The target was an ArsR-family DNA-binding transcriptional regulator from Sphingomonas guangdongensis.

Target sequence: MVKAAFLSLDRRPTCRYRGTMEVSRAARLFAALGQETRLAAVRALAAADADGLASGRLAALLKVPANTLSAHLGILVGAGLVSSERRGTSIVYRAVPDVRALVSEALFGE

Starting nanobody binder, numbered sequentially like the target: EVQLVESGGGLVQAGGSLRLSCVASGIAVSDEDMAWYRQPPGNERDWVATIFDDMTTYADSVKGRFTVSRDNAKNTLYLQMNSLEPEDTATYYCWDLDRDIWGQGTLVTVSS

Structure prediction before any mutation:
């Protein structure tokens, strides 16, 4: 009895219960995605390989001014949809791992 | 119609503090995604900070030293700049992201 409950306790998806996203965080995530440039940026970064994209290359891909894209990327980083990393003299952006799962959790509450 | 007017710039010694204001008309700052940019002499405009909804994000070079806030009653966006360095010398602009409207800028000079 106790052993079976104990064994299932340490490997059960109780971690998924803790992963339930608060409504306020979900609302901020969708607000961040609710703008054409930001949505396009997340789509492009999610499609990019593991190396990500520098802001200048992303701006060219999206056909937006490079100097203004940084503010949009800041919103996406702050919302947890995109990460940034310094590589030499450049800053590279990537969609967060499991961005699909993150958006699904935000929408459905998991 | 929609206008953004920055103020509060000036000369300050390294290590000092300064608060910039961006007064909006024709819009409510509480409803807008806003950013601060700066243009160092002879360089392009660089992103400084963004406020959207109740969240703020910052460029790495200013994290921990600069804070964005807004006062909805005064329809004003603020940039509090602490621990200023000579490299912070620039013209500072506020920007409404979705409307693509810029202020005229305010000059900050940080002397060593």
């Amino acid at each position: 009895m106790v052993k079976a409950a104990f064994l299932s306790l340490d490997r059960r998806p109780t971690c998924r219960y803790r992963g339930t996203m608060e409504v306020s965080r979900a609302a901020r995530l969708f607000a961040a995605l609710g703008q054409e440039t930001r949505l396009a940026a997340v789509r492009a970064l999610a499609a990019a390989d593991a190396d990500g994209l520098a802001s200048g290359r992303l701006a060219a891909l999206l056909k937006v001014p490079a100097n203004t894209l940084s503010a949009h990327l800041g919103i996406l980083v702050g919302a947890g949809l995109v990460s940034s990393e310094r590589r030499g003299t450049s800053i590279v952006y990537r969609a967060v791992p499991d961005v699909r799962a993150l958006v699904s959790e935000a929408l459905f509450g998991e | 119609e929609v206008q953004l007017v920055e103020s509060g710039g000036g000369l300050v010694q390294a290590g000092g503090s300064l608060r910039l204001s961006c007064v909006a008309s024709g819009i409510a700052v509480s409803d807008e995604d806003m950013a601060w940019y700066r243009q160092p002499p002879g360089n392009e405009r660089d992103w400084v900070a963004t406020i959207f909804d109740d969240m703020t994000t910052y460029a790495d070079s200013v994290k921990g030293r600069f804070t964005v806030s807004r006062d909805n009653a005064k329809n004003t966006l603020y940039l509090q700049m602490n621990s200023l360095e000579p490299e912070d010398t620039a013209t500072y602009y506020c920007w409404d992201l979705d409307r693509d409207i810029w202020g005229q800028g305010t000059l900050v000079t940080v002397s060593s």

Every structure and every effect on binding described here came from computation, not experiment.

The first mutant was T50→M, in the binder's CDR2, where threonine rested against the target's I75. Predicted affinity fell, and the starting design remained the running best. The mutant could not be placed reliably on the target, perhaps because the longer methionine had too little room.

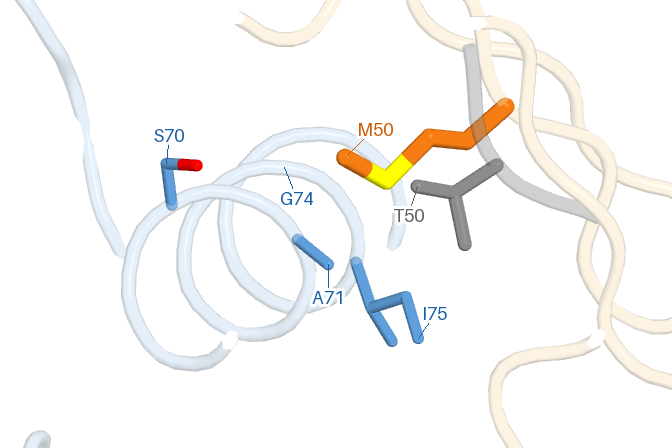
T50→M near target S70, A71, G74 and I75, with the old side chain in gray, the new one in orange and target residues in blue. Throughout, dashed lines are the polar contacts of just the one model drawn; the text follows the consensus of the predictions, so the two can differ.

Next came A35→I in CDR1, replacing an alanine that only grazed the target's A71. The modelled interaction got weaker, so alanine stayed. Again the binding position was uncertain; a bulky, branched side chain may have crowded this spot.

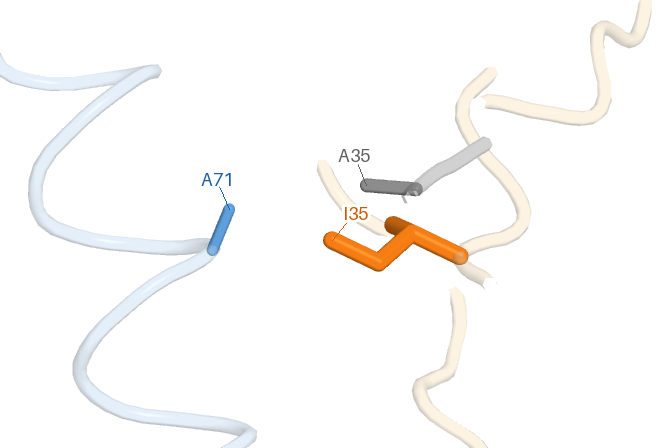
A35→I beside target A71.

D33→E, also in CDR1, lengthened an acid that formed a salt bridge with the target's R38. The result was a large predicted gain, and this mutant became the running best. Glutamate made the same bridge, so no new partner explained the gain. Its extra methylene may have let the charges meet more comfortably.

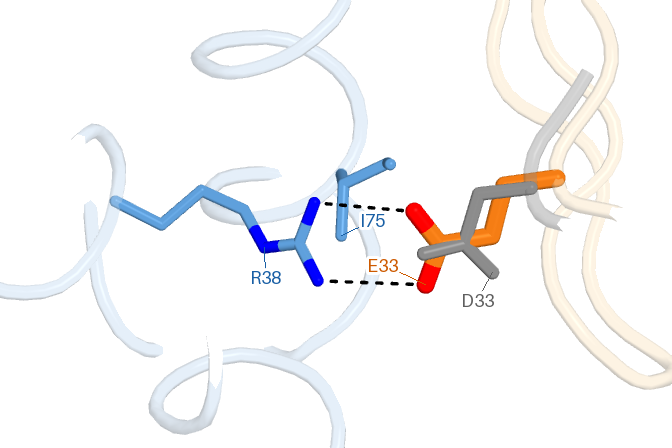
D33→E with target R38 and I75.

In CDR2, F52→N removed a ring that lay against the target's A31, A32 and I75. Predicted affinity fell sharply, and the mutation was dropped. No dependable arrangement of the complex emerged. A small polar amide was probably a poor cover for that nonpolar patch.

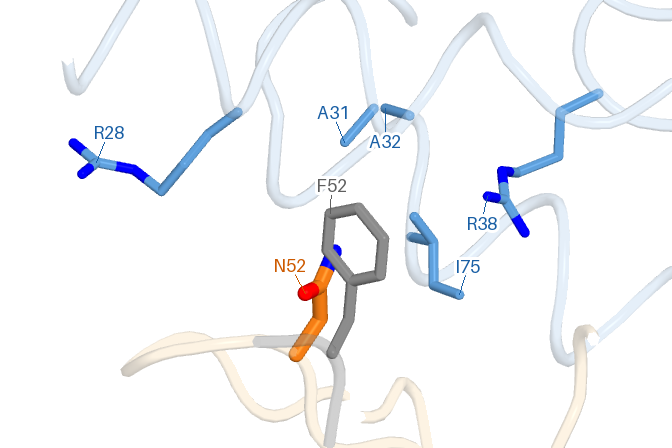
F52→N among target R28, A31, A32, R38 and I75.

W95→L shrank a CDR3 residue that contacted the target's T68 and A71. This brought a predicted loss, and tryptophan was retained. Leucine reached only T68, and a salt bridge between binder D54 and target R28 disappeared as well. The broad ring seemed to fill this space better.

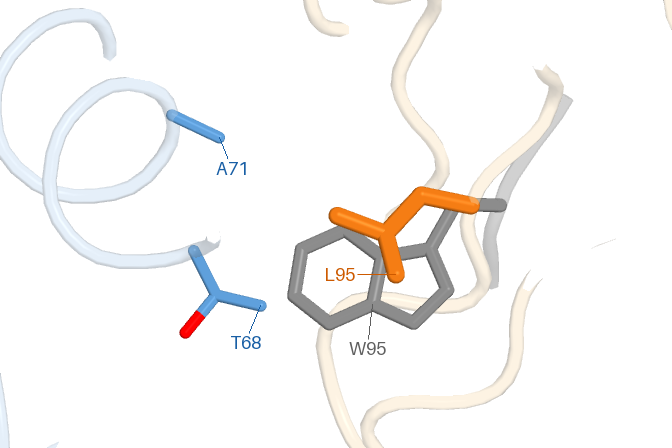
W95→L facing target T68 and A71.

Nearby in CDR3, L97→M changed a leucine that sat against the target's A71 and H72. The modelled interaction got stronger, and the mutation joined E33 in the running best. Methionine kept those partners and added I75, although binder W95 lost touch with A71. A longer, unbranched chain apparently reached farther across the helix.

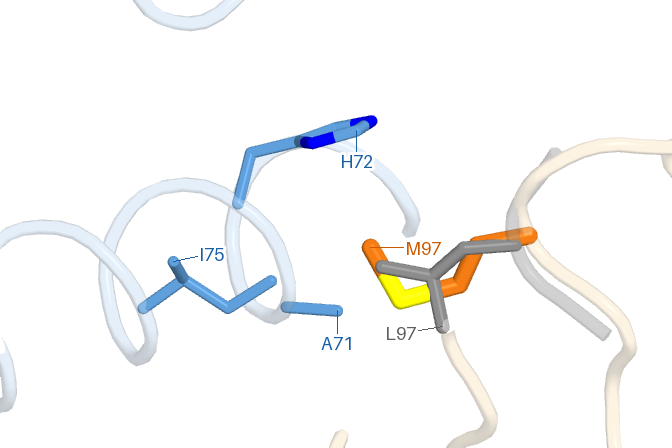
L97→M with target A71, H72 and I75.

D53→E altered a CDR2 residue with no lasting contact to the target. Predicted affinity was essentially unchanged, so the running best stood. Glutamate just brushed the target's R28 and A31, presumably too lightly to matter.

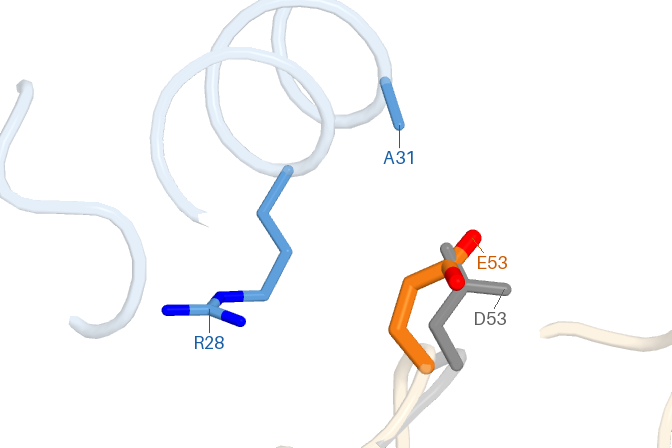
D53→E near target R28 and A31.

With F52→H, the binder's phenyl ring over target A31, A32 and I75 gave way to a smaller, more polar ring. The modelled interaction weakened, and histidine was set aside. It held on to I75, which binder E33 now also touched, but lost both alanines. As with asparagine, the patch seemed to prefer a nonpolar partner.

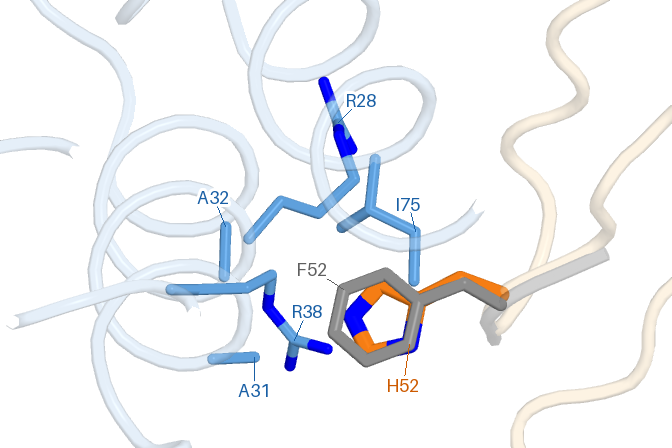
F52→H among target R28, A31, A32, R38 and I75.

M55→Q replaced a CDR2 methionine lying on the target's I75 and G78. Predicted affinity fell, leaving the running best as it was. Glutamine gave up both contacts and leaned on the target's R28 instead. Its length was similar, so the polar tip was the likely problem.

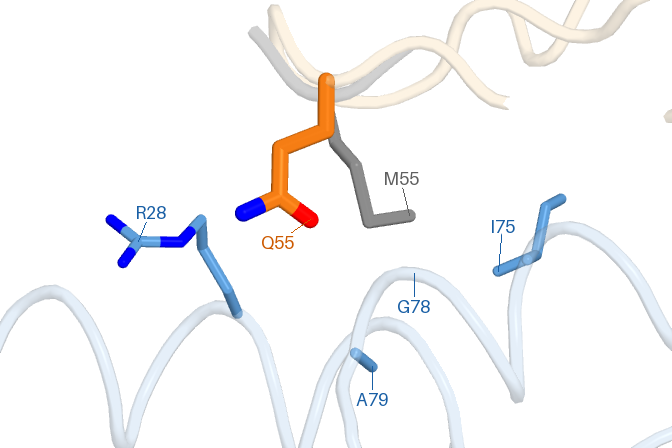
M55→Q with target R28, I75, G78 and A79.

F52→M put a flexible chain in place of the binder ring that covered target A31, A32 and I75. Here predicted affinity rose, and the running best now carried E33, M52 and M97. The partners were the same as before, so the contacts alone did not account for the gain. Methionine may have followed the surface more closely while keeping it shielded from water.

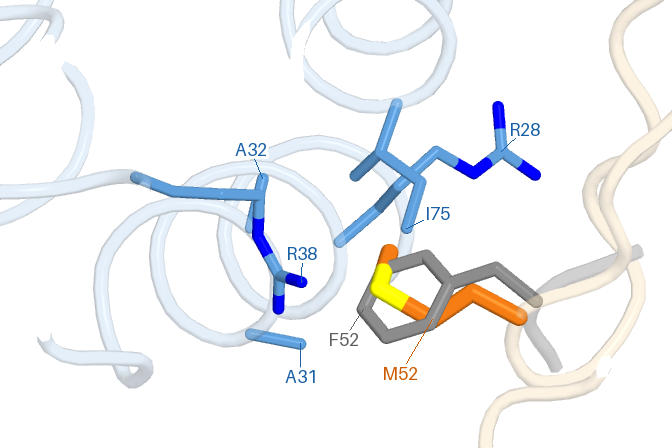
F52→M among target R28, A31, A32, R38 and I75.

T57→D introduced a charge in CDR2 where threonine sat against the target's G74. A large predicted loss followed, and threonine stayed. The model could not settle on how this mutant bound. Glycine has no side chain, so the acid may have been pressed toward the helix backbone with nothing to balance its charge.

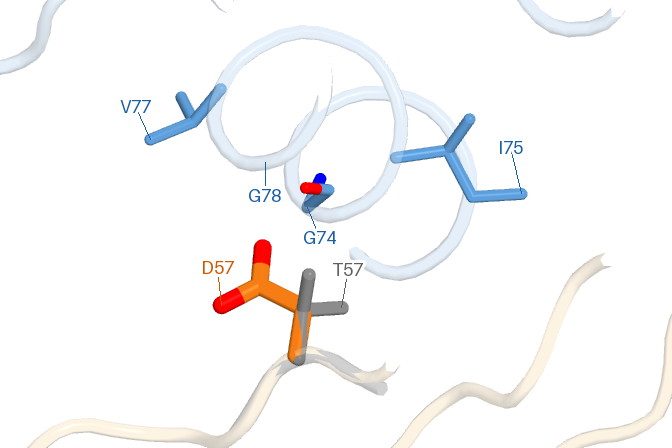
T57→D, laid onto the earlier design's pose, near target G74, I75, V77 and G78.

M55→D changed a binder methionine that, in the running best, now spanned the target's R28, I75, G78 and A79. The modelled interaction got much weaker, and the mutation was discarded. Aspartate did form a salt bridge with R28, and binder E33 and W95 picked up contacts with target I75 and A71, respectively. These apparently could not repay the loss of nonpolar cover over I75, G78 and A79.

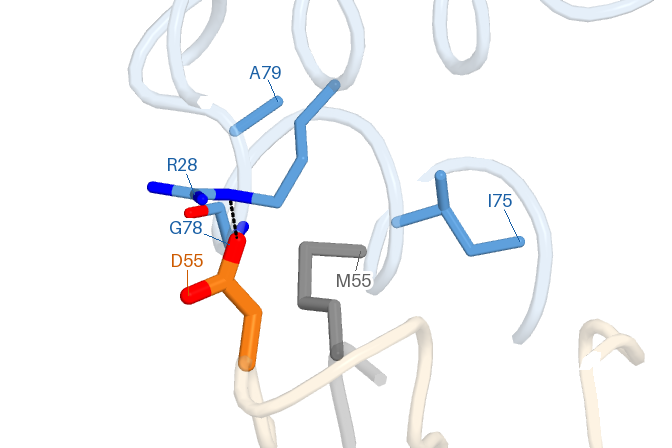
M55→D with target R28, I75, G78 and A79.

M52→R placed a positive charge where the binder's methionine met target A31, A32 and I75. Predicted affinity dropped steeply, so M52 remained. Arginine lost those contacts and came close to the target's R38, while binder M55 slipped off I75. Gains elsewhere, including a hydrogen bond from binder Y37 to the target's T68 backbone, seemed no match for charge repulsion and an uncovered patch.

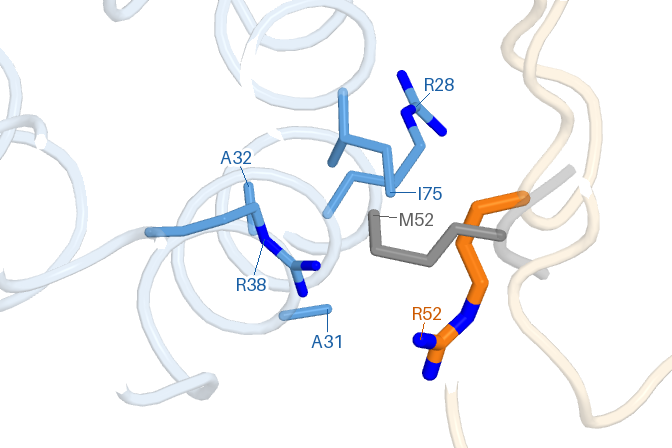
M52→R among target R28, A31, A32, R38 and I75.

Back in CDR3, W95→N replaced the tryptophan, which by then rested only on the target's T68. The predicted loss was large, and the running best did not change. Asparagine found no stable partner, and binder Y37 stopped lying against target A71. Taken with leucine, this suggested that the position needed nonpolar bulk, perhaps partly to support its neighbors.

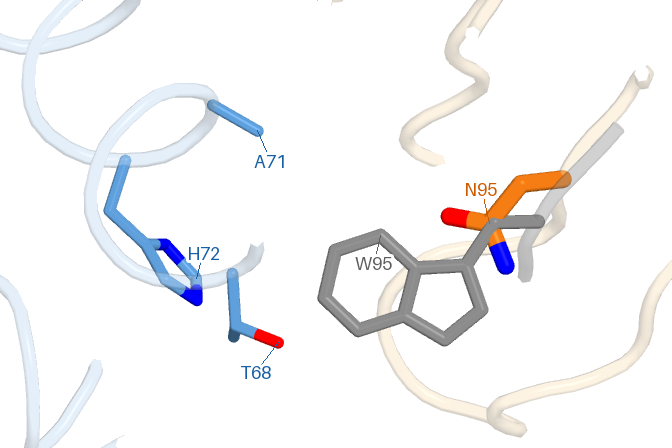
W95→N near target T68, A71 and H72.

M55→V substituted a short, branched side chain for the binder methionine stretched across target R28, I75, G78 and A79. The modelled interaction got weaker, and methionine was kept. Valine touched only G78, although binder E33 gained target I75 and binder W95 gained target A71. Being nonpolar was apparently insufficient here without reach.

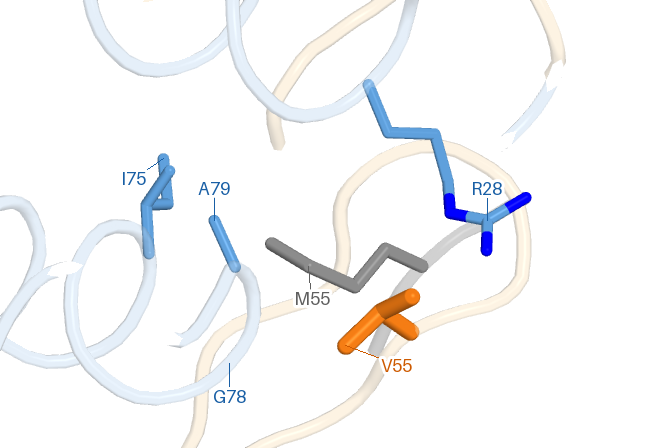
M55→V with target R28, I75, G78 and A79.

M97→I brought branching to the CDR3 residue that lay along the target's A71, H72 and I75. Predicted affinity fell a long way, and the mutation was not adopted. Isoleucine kept A71 and I75 but missed H72, and the salt bridge from binder E33 to target R38 vanished. Binder E33, M52 and W95 made new contacts, hinting that the shorter, stiffer side chain had shifted the interface at that bridge's expense.

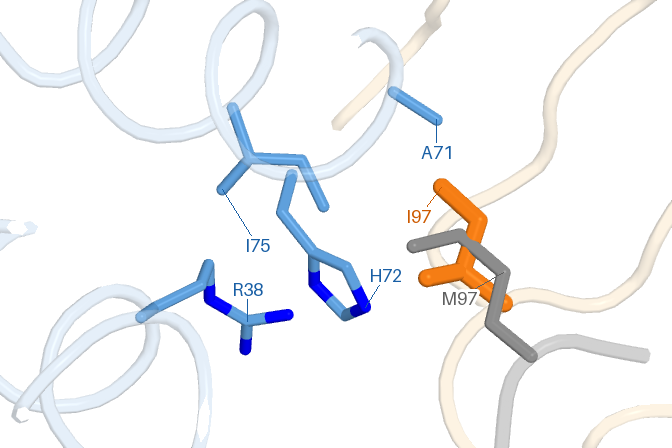
M97→I with target R38, A71, H72 and I75.

The best design overall was D33→E + F52→M + L97→M. Its modelled interaction was much stronger than that of the starting design, and its interface was predicted with confidence.

Final sequence: EVQLVESGGGLVQAGGSLRLSCVASGIAVSDEEMAWYRQPPGNERDWVATIMDDMTTYADSVKGRFTVSRDNAKNTLYLQMNSLEPEDTATYYCWDMDRDIWGQGTLVTVSS

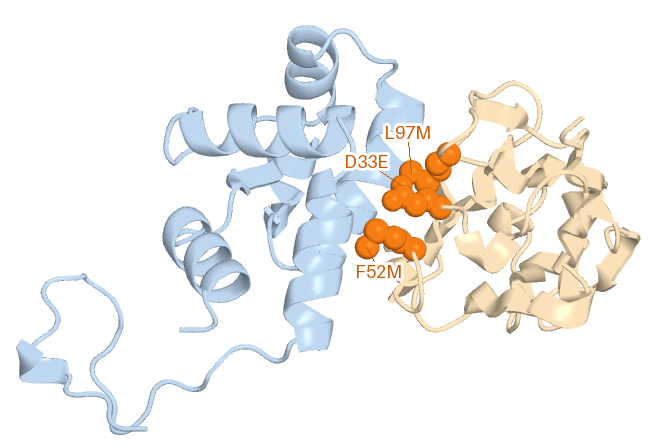
The whole final complex, with the target in pale blue, the binder in pale orange and the side chains that differ from the start as orange spheres.

So what did this target want? The predictions favored nonpolar cover for the helical surface around its I75. Methionine did best at binder position 52, over target A31, A32 and I75; at 55, over R28, I75, G78 and A79; and at 97, over A71, H72 and I75. Position 95 favored tryptophan's bulk against target T68. Smaller residues were preferred at binder A35, T50 and T57, though each was compared with only one alternative.

Charge was favored beside the target's arginines, most clearly a glutamate at binder position 33 facing R38. Binder D54 and D60 also bridged to target R28 and R86, respectively. In the framework, Y37 hydrogen-bonded to the backbone of target N67 and A71, and W47 lay over target S70, A71 and G74. These residues were never mutated, so their importance went untested.

The predictions argued against polar or charged side chains at binder positions 52, 55 and 95, an acid at 57, and added bulk at 35 or 50. They also disfavored short, branched replacements at 55 and 97. Even a new salt bridge came with a predicted loss when it cost the binder its nonpolar cover.